A nanobody against a flavin reductase

Our target is a flavin reductase from Micromonospora, possibly just one domain of it: MTDGAERPGVRADEHAPTTPGWNCGSCGEEWPCATKRGRLLAEYGGDRAMLSVYLGSCLAAATEDLRTAPVMSLQDRFIGWIPRRR

Our starting nanobody, numbered sequentially along the chain: QVQLQESGGGLVQAGGSLRLSCAASGYTVSNLAVGWYRQAPGKEREFVAAIFVDGRTLYADSVKGRFTISRDNAKNTVYLQMNSLKPEDTAVYYCAATIPPISSRPYWGQGTQVTVSS

Modelled complex:
């Protein structure tokens, strides 16, 4: 019998952020990566207010982790790519 | 594993008030970004209000000044206080939560009906 076998169920393509570096755990690009951005727009649909709530919370955490990055650069990275209302 | 359970909906006359509750389980509500949404029959889902992890709040223009979102960490619950209700506020109200930065997938409650009669 075999001990220690890995269990399936962890999705390698989740494109979740790593912390405290905030790179994508799937592709290695800065999070949110292009793939994640597309998925977020699809998952939230036209619900940009809820997406902004989620990403604003991530930005607050990222500002604490990425203390040497300019705040405006982080704001653009996390929030600025979201299509504006309408 | 986050589960959300809405309550507090019902029938109320115009000008009245209701308080909706969104009880969270499986995660500490202070680490969730939580929003309220509503959907009337035949219409698209509409954003109502949200509370950030850091406690900042956001409101749709149509409810600003009448609705207040708040969080009670001891009860692991988010509230939507709805005052000065109008018939156009009639809808199924849903709460939704996301866990920053772990996952972008929203967790939805089942919805609670709010009906405002004139």
């Amino acid at each position: 019998m075999t001990d220690g076998a890995e269990r399936p169920g962890v999705r390698a393509d989740e494109h979740a952020p790593t912390t405290p570096g905030w790179n994508c755990g799937s592709c290695g690009e800065e999070w949110p990566c292009a793939t994640k951005r597309g998925r977020l727009l699809a998952e939230y649909g036209g619900d940009r207010a809820m997406l902004s709530v989620y990403l604003g919370s991530c930005l607050a955490a990222a500002t604490e982790d990425l203390r040497t990055a300019p705040v405006m650069s982080l704001q653009d990275r996390f929030i600025g790519w979201i299509p504006r209302r309408r | 594993q986050v589960q959300l359970q809405e309550s507090g909906g019902g029938l109320v006359q115009a000008g009245g008030s209701l308080r909706l509750s969104c009880a969270a389980s499986g995660y500490t509500v202070s680490n969730l970004a939580v929003g309220w949404y509503r959907q009337a029959p035949g219409k698209e889902r509409e954003f109502v209000a949200a509370i950030f992890v850091d406690g900042r709040t956001l409101y749709a223009d149509s409810v600003k000044g009448r609705f207040t979102i708040s969080r009670d960490n001891a009860k692991n619950t988010v509230y939507l206080q709805m005052n000065s209700l109008k018939p156009e506020d009639t809808a199924v109200y849903y709460c939704a939560a996301t866990i920053p930065p772990i996952s972008s997938r929203p967790y939805w409650g089942q919805g609670t009906q709010v009906t405002v009669s004139s």

All the structures and binding effects here come from computation rather than measurement.

We begin with S104V, in the binder's CDR3. The serine hydrogen-bonds to the target's Glu43, rests against Tyr54 and makes a backbone hydrogen bond to Tyr44. Versus the starting design, S104V is predicted to bind better, and it becomes the incumbent, the design we build on. Valine keeps the backbone bond and packs against the target's Lys36, Leu40 and Glu43. Covering this partly greasy helical surface probably outweighs the lost side-chain bond.

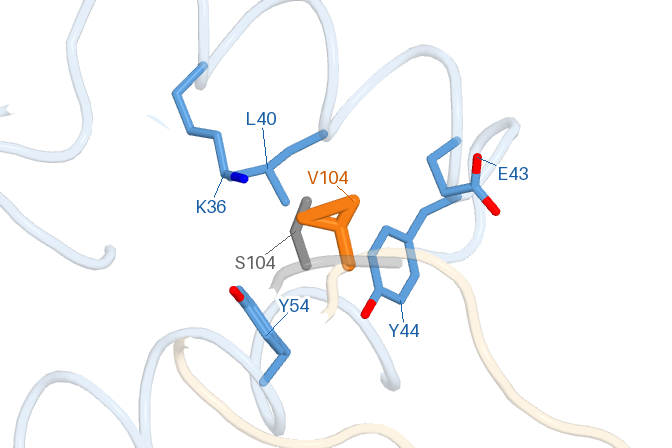
S104V, with the old side chain in gray, the new one in orange, and target residues Lys36, Leu40, Glu43, Tyr44 and Tyr54 in blue. Here and below, any dashes link polar atoms that lie close in one sampled model; the description keeps to bonds found in a majority of the models.

Next is R56F in CDR2, where the arginine hydrogen-bonds to the backbone of the target's Gly56. Our model suggests that R56F greatly hinders recognition of the target. No reliable binding arrangement emerges, perhaps because phenylalanine cannot donate that bond.

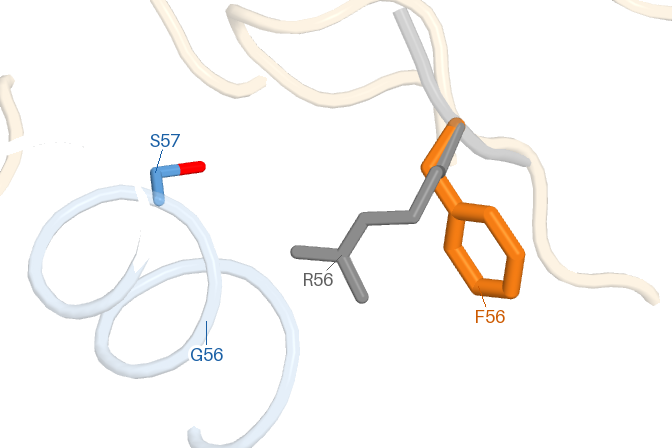
R56F overlaid on the earlier pose, near target Gly56 and Ser57.

Now we pair R56F with P101L. The binder's Pro101, in CDR3, lies against the target's Pro17 and Trp22 and makes a backbone hydrogen bond to Tyr54. All told, this variant is expected to bind far more weakly. It cannot be placed with confidence, and since R56F alone does the same, we learn little about leucine.

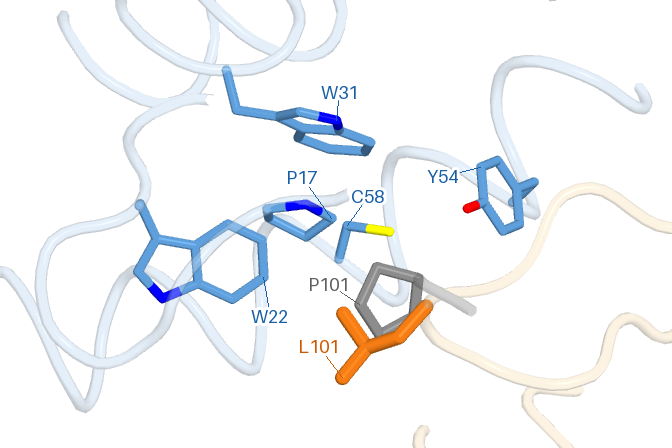
P101L beside target Pro17, Trp22, Trp31 and Tyr54.

Combining P101L with R56S alters the same contacts, at the target's Gly56, Pro17, Trp22 and Tyr54. Versus the incumbent, the pair is predicted to bind much worse. The pose is again uncertain. Serine may be too short to replace arginine's bond, but either change could be responsible.

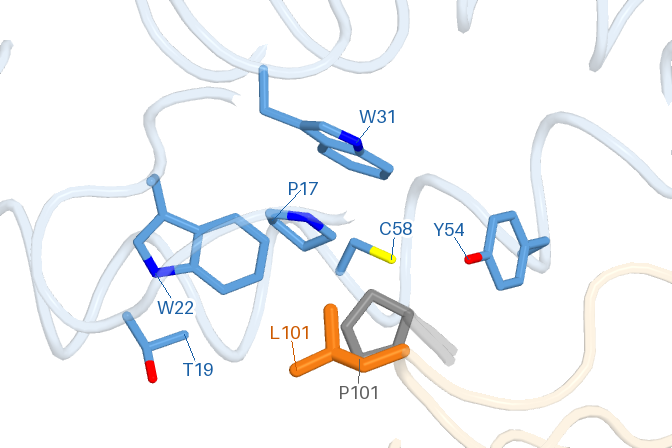
P101L among target Pro17, Thr19, Trp22, Trp31 and Tyr54.

P101G on its own removes the ring that sits against the target's Pro17 and Trp22. Our model suggests that it sharply impairs recognition. No dependable complex results, so this version of the loop may rely on proline's packing or stiffness.

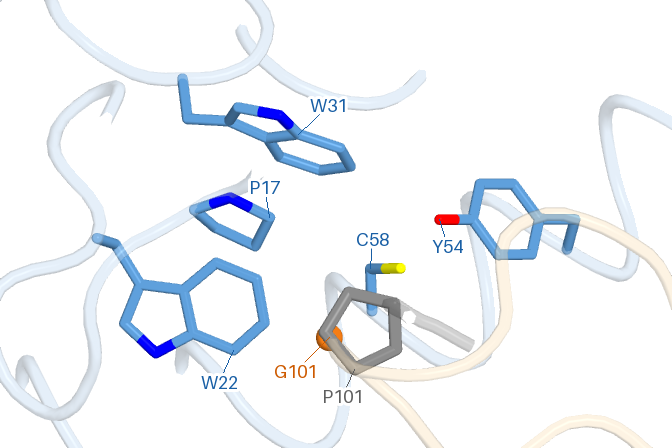
P101G with target Pro17, Trp22, Trp31 and Tyr54.

Earlier in CDR3 we have T98I, at a threonine that leans on the target's Tyr54. All told, the T98I variant is predicted to bind more strongly, and we keep it. Isoleucine reaches the target's Met50 as well as Tyr54, while the binder's Pro101 picks up target Trp31. A larger nonpolar side chain plausibly suits these hydrophobic neighbors better than a hydroxyl does.

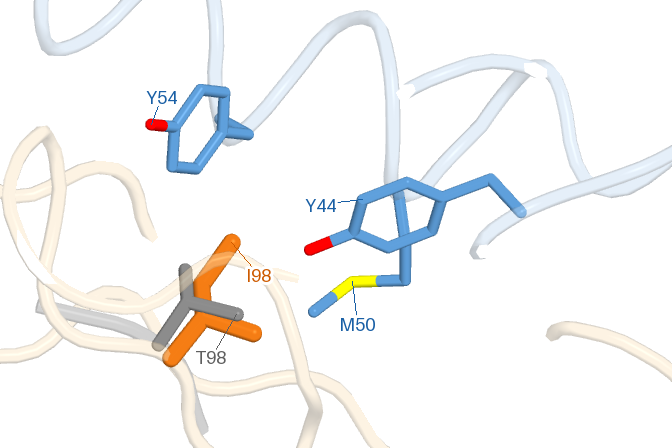
T98I with target Tyr44, Met50 and Tyr54.

With Ile98 in place, we return to P101G. The proline now touches the target's Pro17 and Trp31 and retains its backbone bond to Tyr54. Versus the incumbent, P101G is computed to bind far worse. There is no trustworthy pose, so Ile98 is apparently not enough to support glycine here.

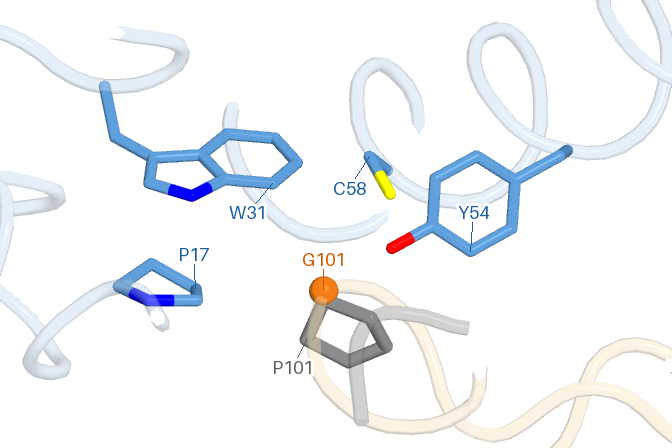
P101G near target Pro17, Trp31, Tyr54 and Cys58.

R105D reverses the charge of a CDR3 arginine that packs against the target's Glu43 and forms a salt bridge with it. Our model suggests that this severely hinders recognition. It finds no convincing pose, and repulsion between the two carboxylates is a likely cause.

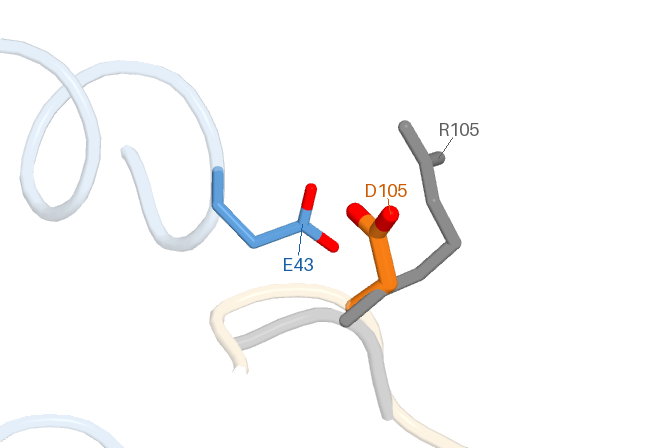
R105D overlaid on the earlier pose, beside target Glu43.

Back in CDR2, D54N changes an aspartate that rests on the target's Ala60. All told, the D54N variant is expected to bind much more weakly. Its placement is unresolved. The negative charge may matter, although a contact with alanine does not explain why.

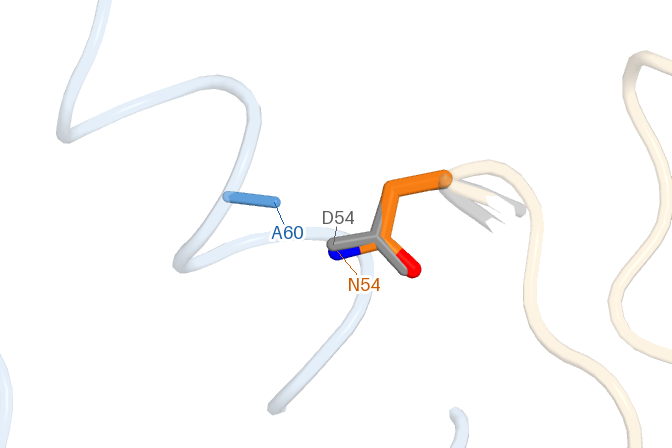
D54N overlaid on the earlier pose, beside target Ala60.

Now take I98L and P100K together in CDR3. The isoleucine contacts the target's Met50 and Tyr54, and the proline contacts Tyr54 and Ser57. Versus the incumbent, the pair is predicted to bind far worse. No clear pose survives. Altered branching or a charge replacing a rigid ring could disturb the packing around target Tyr54, but we cannot separate the two.

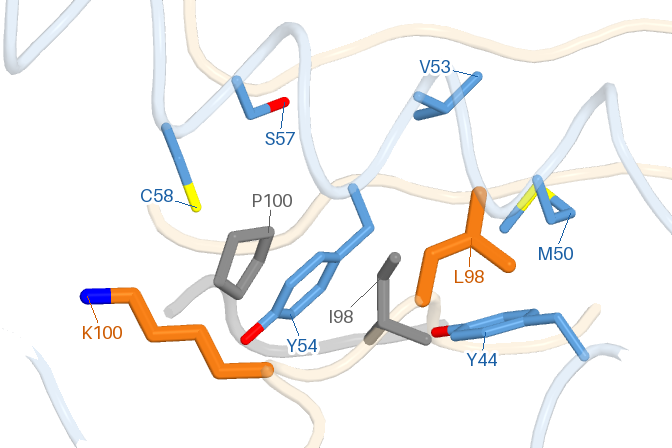
I98L and P100K overlaid on the earlier pose, with target Met50, Tyr54 and Ser57.

S103I replaces a CDR3 serine that only grazes the target's Tyr54. Our model suggests that S103I hinders recognition, so we set it aside. Isoleucine likewise just brushes that tyrosine. The binder's Val104 gains packing on target Tyr44, while its Pro101 loses target Trp31. The added bulk seems to shift the loop without finding a surface of its own.

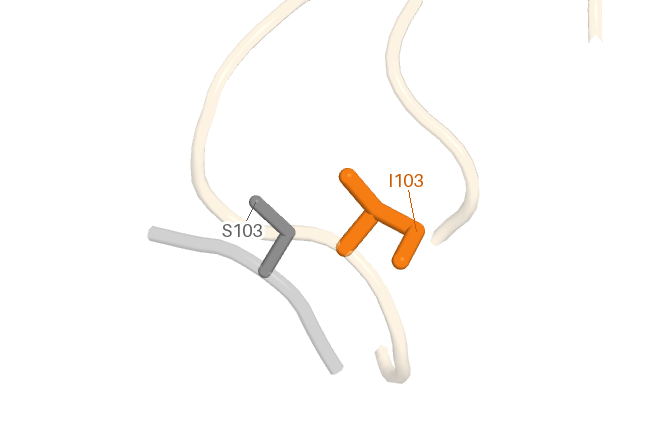
S103I, with no target residue close enough to be drawn.

In CDR1, G35R puts a long, charged side chain where glycine scarcely meets the target's Met50. All told, the G35R variant is predicted to bind far more weakly. It cannot be positioned reliably, probably because there is too little room for arginine.

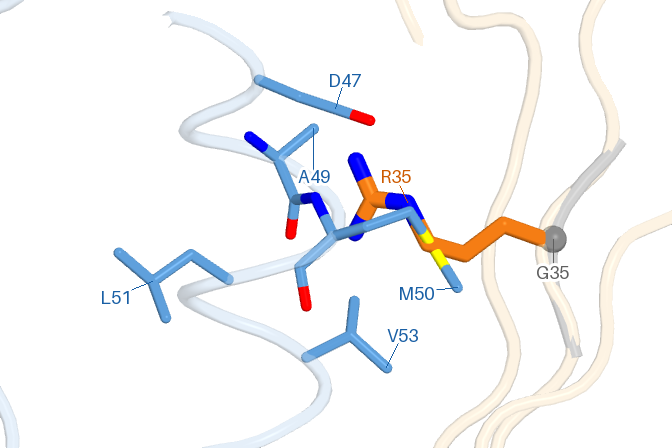
G35R overlaid on the earlier pose, near target Asp47, Ala49, Met50 and Val53.

P106K changes a CDR3 proline that makes only glancing contact with the target's Glu43. Versus the incumbent, P106K is predicted to bind far better, and we carry it forward. Lysine packs against the target's Tyr44 and forms a salt bridge with Asp47. The binder's Ile98 also reaches that tyrosine, and its Pro101 and Ile102 gain backbone bonds to target Lys36, though its Arg105 stops packing on target Glu43. The gain probably reflects both the charge pairing and a resettled loop.

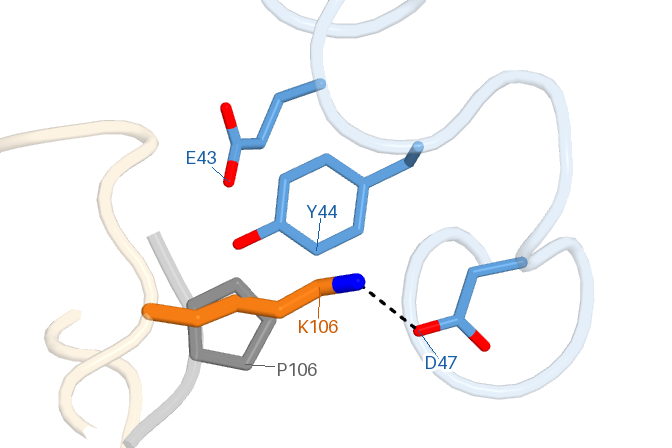
P106K with target Glu43, Tyr44 and Asp47.

We turn to P101I. The proline now packs against the target's Pro17, Trp22 and Trp31, with backbone bonds to Lys36 and Tyr54. Our model suggests that P101I greatly hinders recognition. Isoleucine adds the target's Cys58 but loses Trp31 and the Lys36 bond. Over in CDR2, the binder's Val53 and Asp54 let go of target Ser57 and Ala60, so the branched side chain may be levering the nanobody out of place.

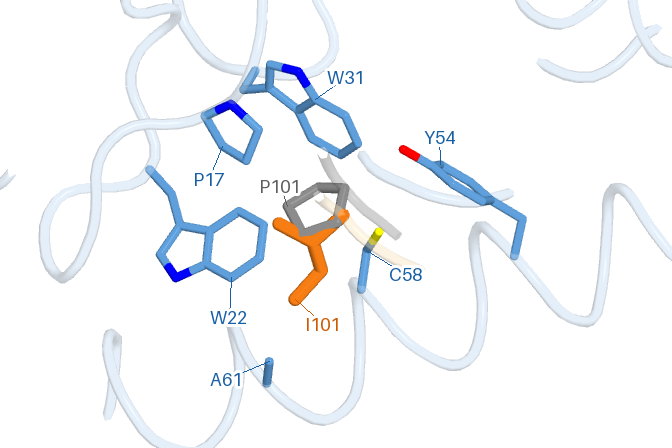
P101I with target Pro17, Trp22, Trp31, Tyr54 and Cys58.

Next we combine D54E with P101G. The aspartate touches the target's Ala60, and the proline has the same packing and backbone bonds as before. All told, this variant is expected to bind more strongly, and it becomes the incumbent. Glutamate preserves the charge and the Ala60 contact. Glycine gives up the ring's packing but keeps both backbone bonds, while the binder's Ile102 loses its bond to target Lys36. Why is glycine tolerated now? Lys106 may anchor the loop, or Glu54 may compensate. The contacts do not settle this, and neither change can take the credit alone.

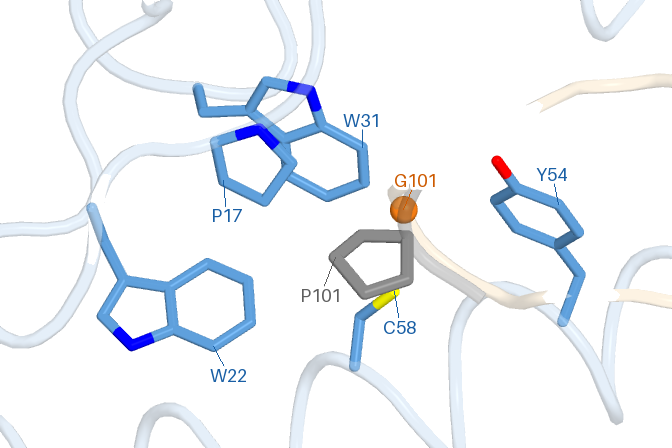
P101G with target Pro17, Trp22, Trp31, Tyr54 and Cys58.

I102D and R105I alter two lightly engaged CDR3 residues. The isoleucine skims the target's Glu14, Ala16, Lys36 and Tyr54, and the arginine skims Tyr44. Versus the incumbent, the pair is predicted to bind much worse. The model offers no credible pose. Both changes make the loop more negative near acidic target residues, which may be the trouble, though neither is tested alone.

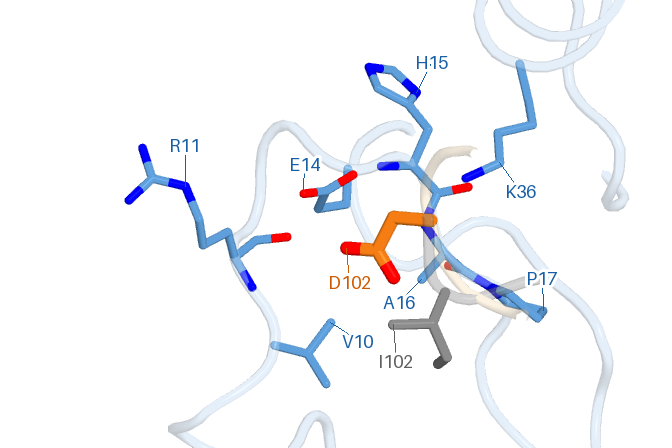
I102D overlaid on the earlier pose, near target Glu14, Ala16 and Lys36.

Our best design therefore carries D54E, T98I, P101G, S104V and P106K. It has a confidently modelled interface and is predicted to bind far better than the starting nanobody.

Its sequence is: QVQLQESGGGLVQAGGSLRLSCAASGYTVSNLAVGWYRQAPGKEREFVAAIFVEGRTLYADSVKGRFTISRDNAKNTVYLQMNSLKPEDTAVYYCAAIIPGISVRKYWGQGTQVTVSS

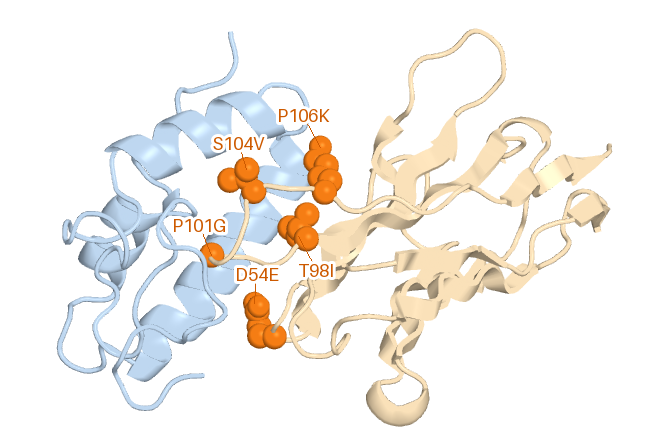
The final complex, with the target in pale blue, the binder in pale orange, and side chains that differ from the start as orange spheres.

So what does this target want? The predictions favor a CDR3 that lays nonpolar side chains on its helices: Ile98 against target Tyr44, Met50 and Tyr54, Pro100 against Tyr54 and Ser57, and Val104 against Lys36, Arg39, Leu40 and Glu43. They especially favor lysine at binder position 106, paired with target Asp47. Position 101 supplies backbone bonds and accepts proline, or glycine in the design that also has Glu54 and Lys106.

In CDR2, the predictions favor an acidic residue at 54 and an arginine at 56 that bonds to the target's backbone. The binder's Phe52, Val53 and Leu58 and its framework Tyr37 and Phe47 complete the interface along the target's stretch from Asp47 to Ser57, though none is varied here. The predictions argue against arginine at binder position 35, isoleucine at 101 or 103, and making CDR3 more negative, particularly at 105, near the target's Glu43.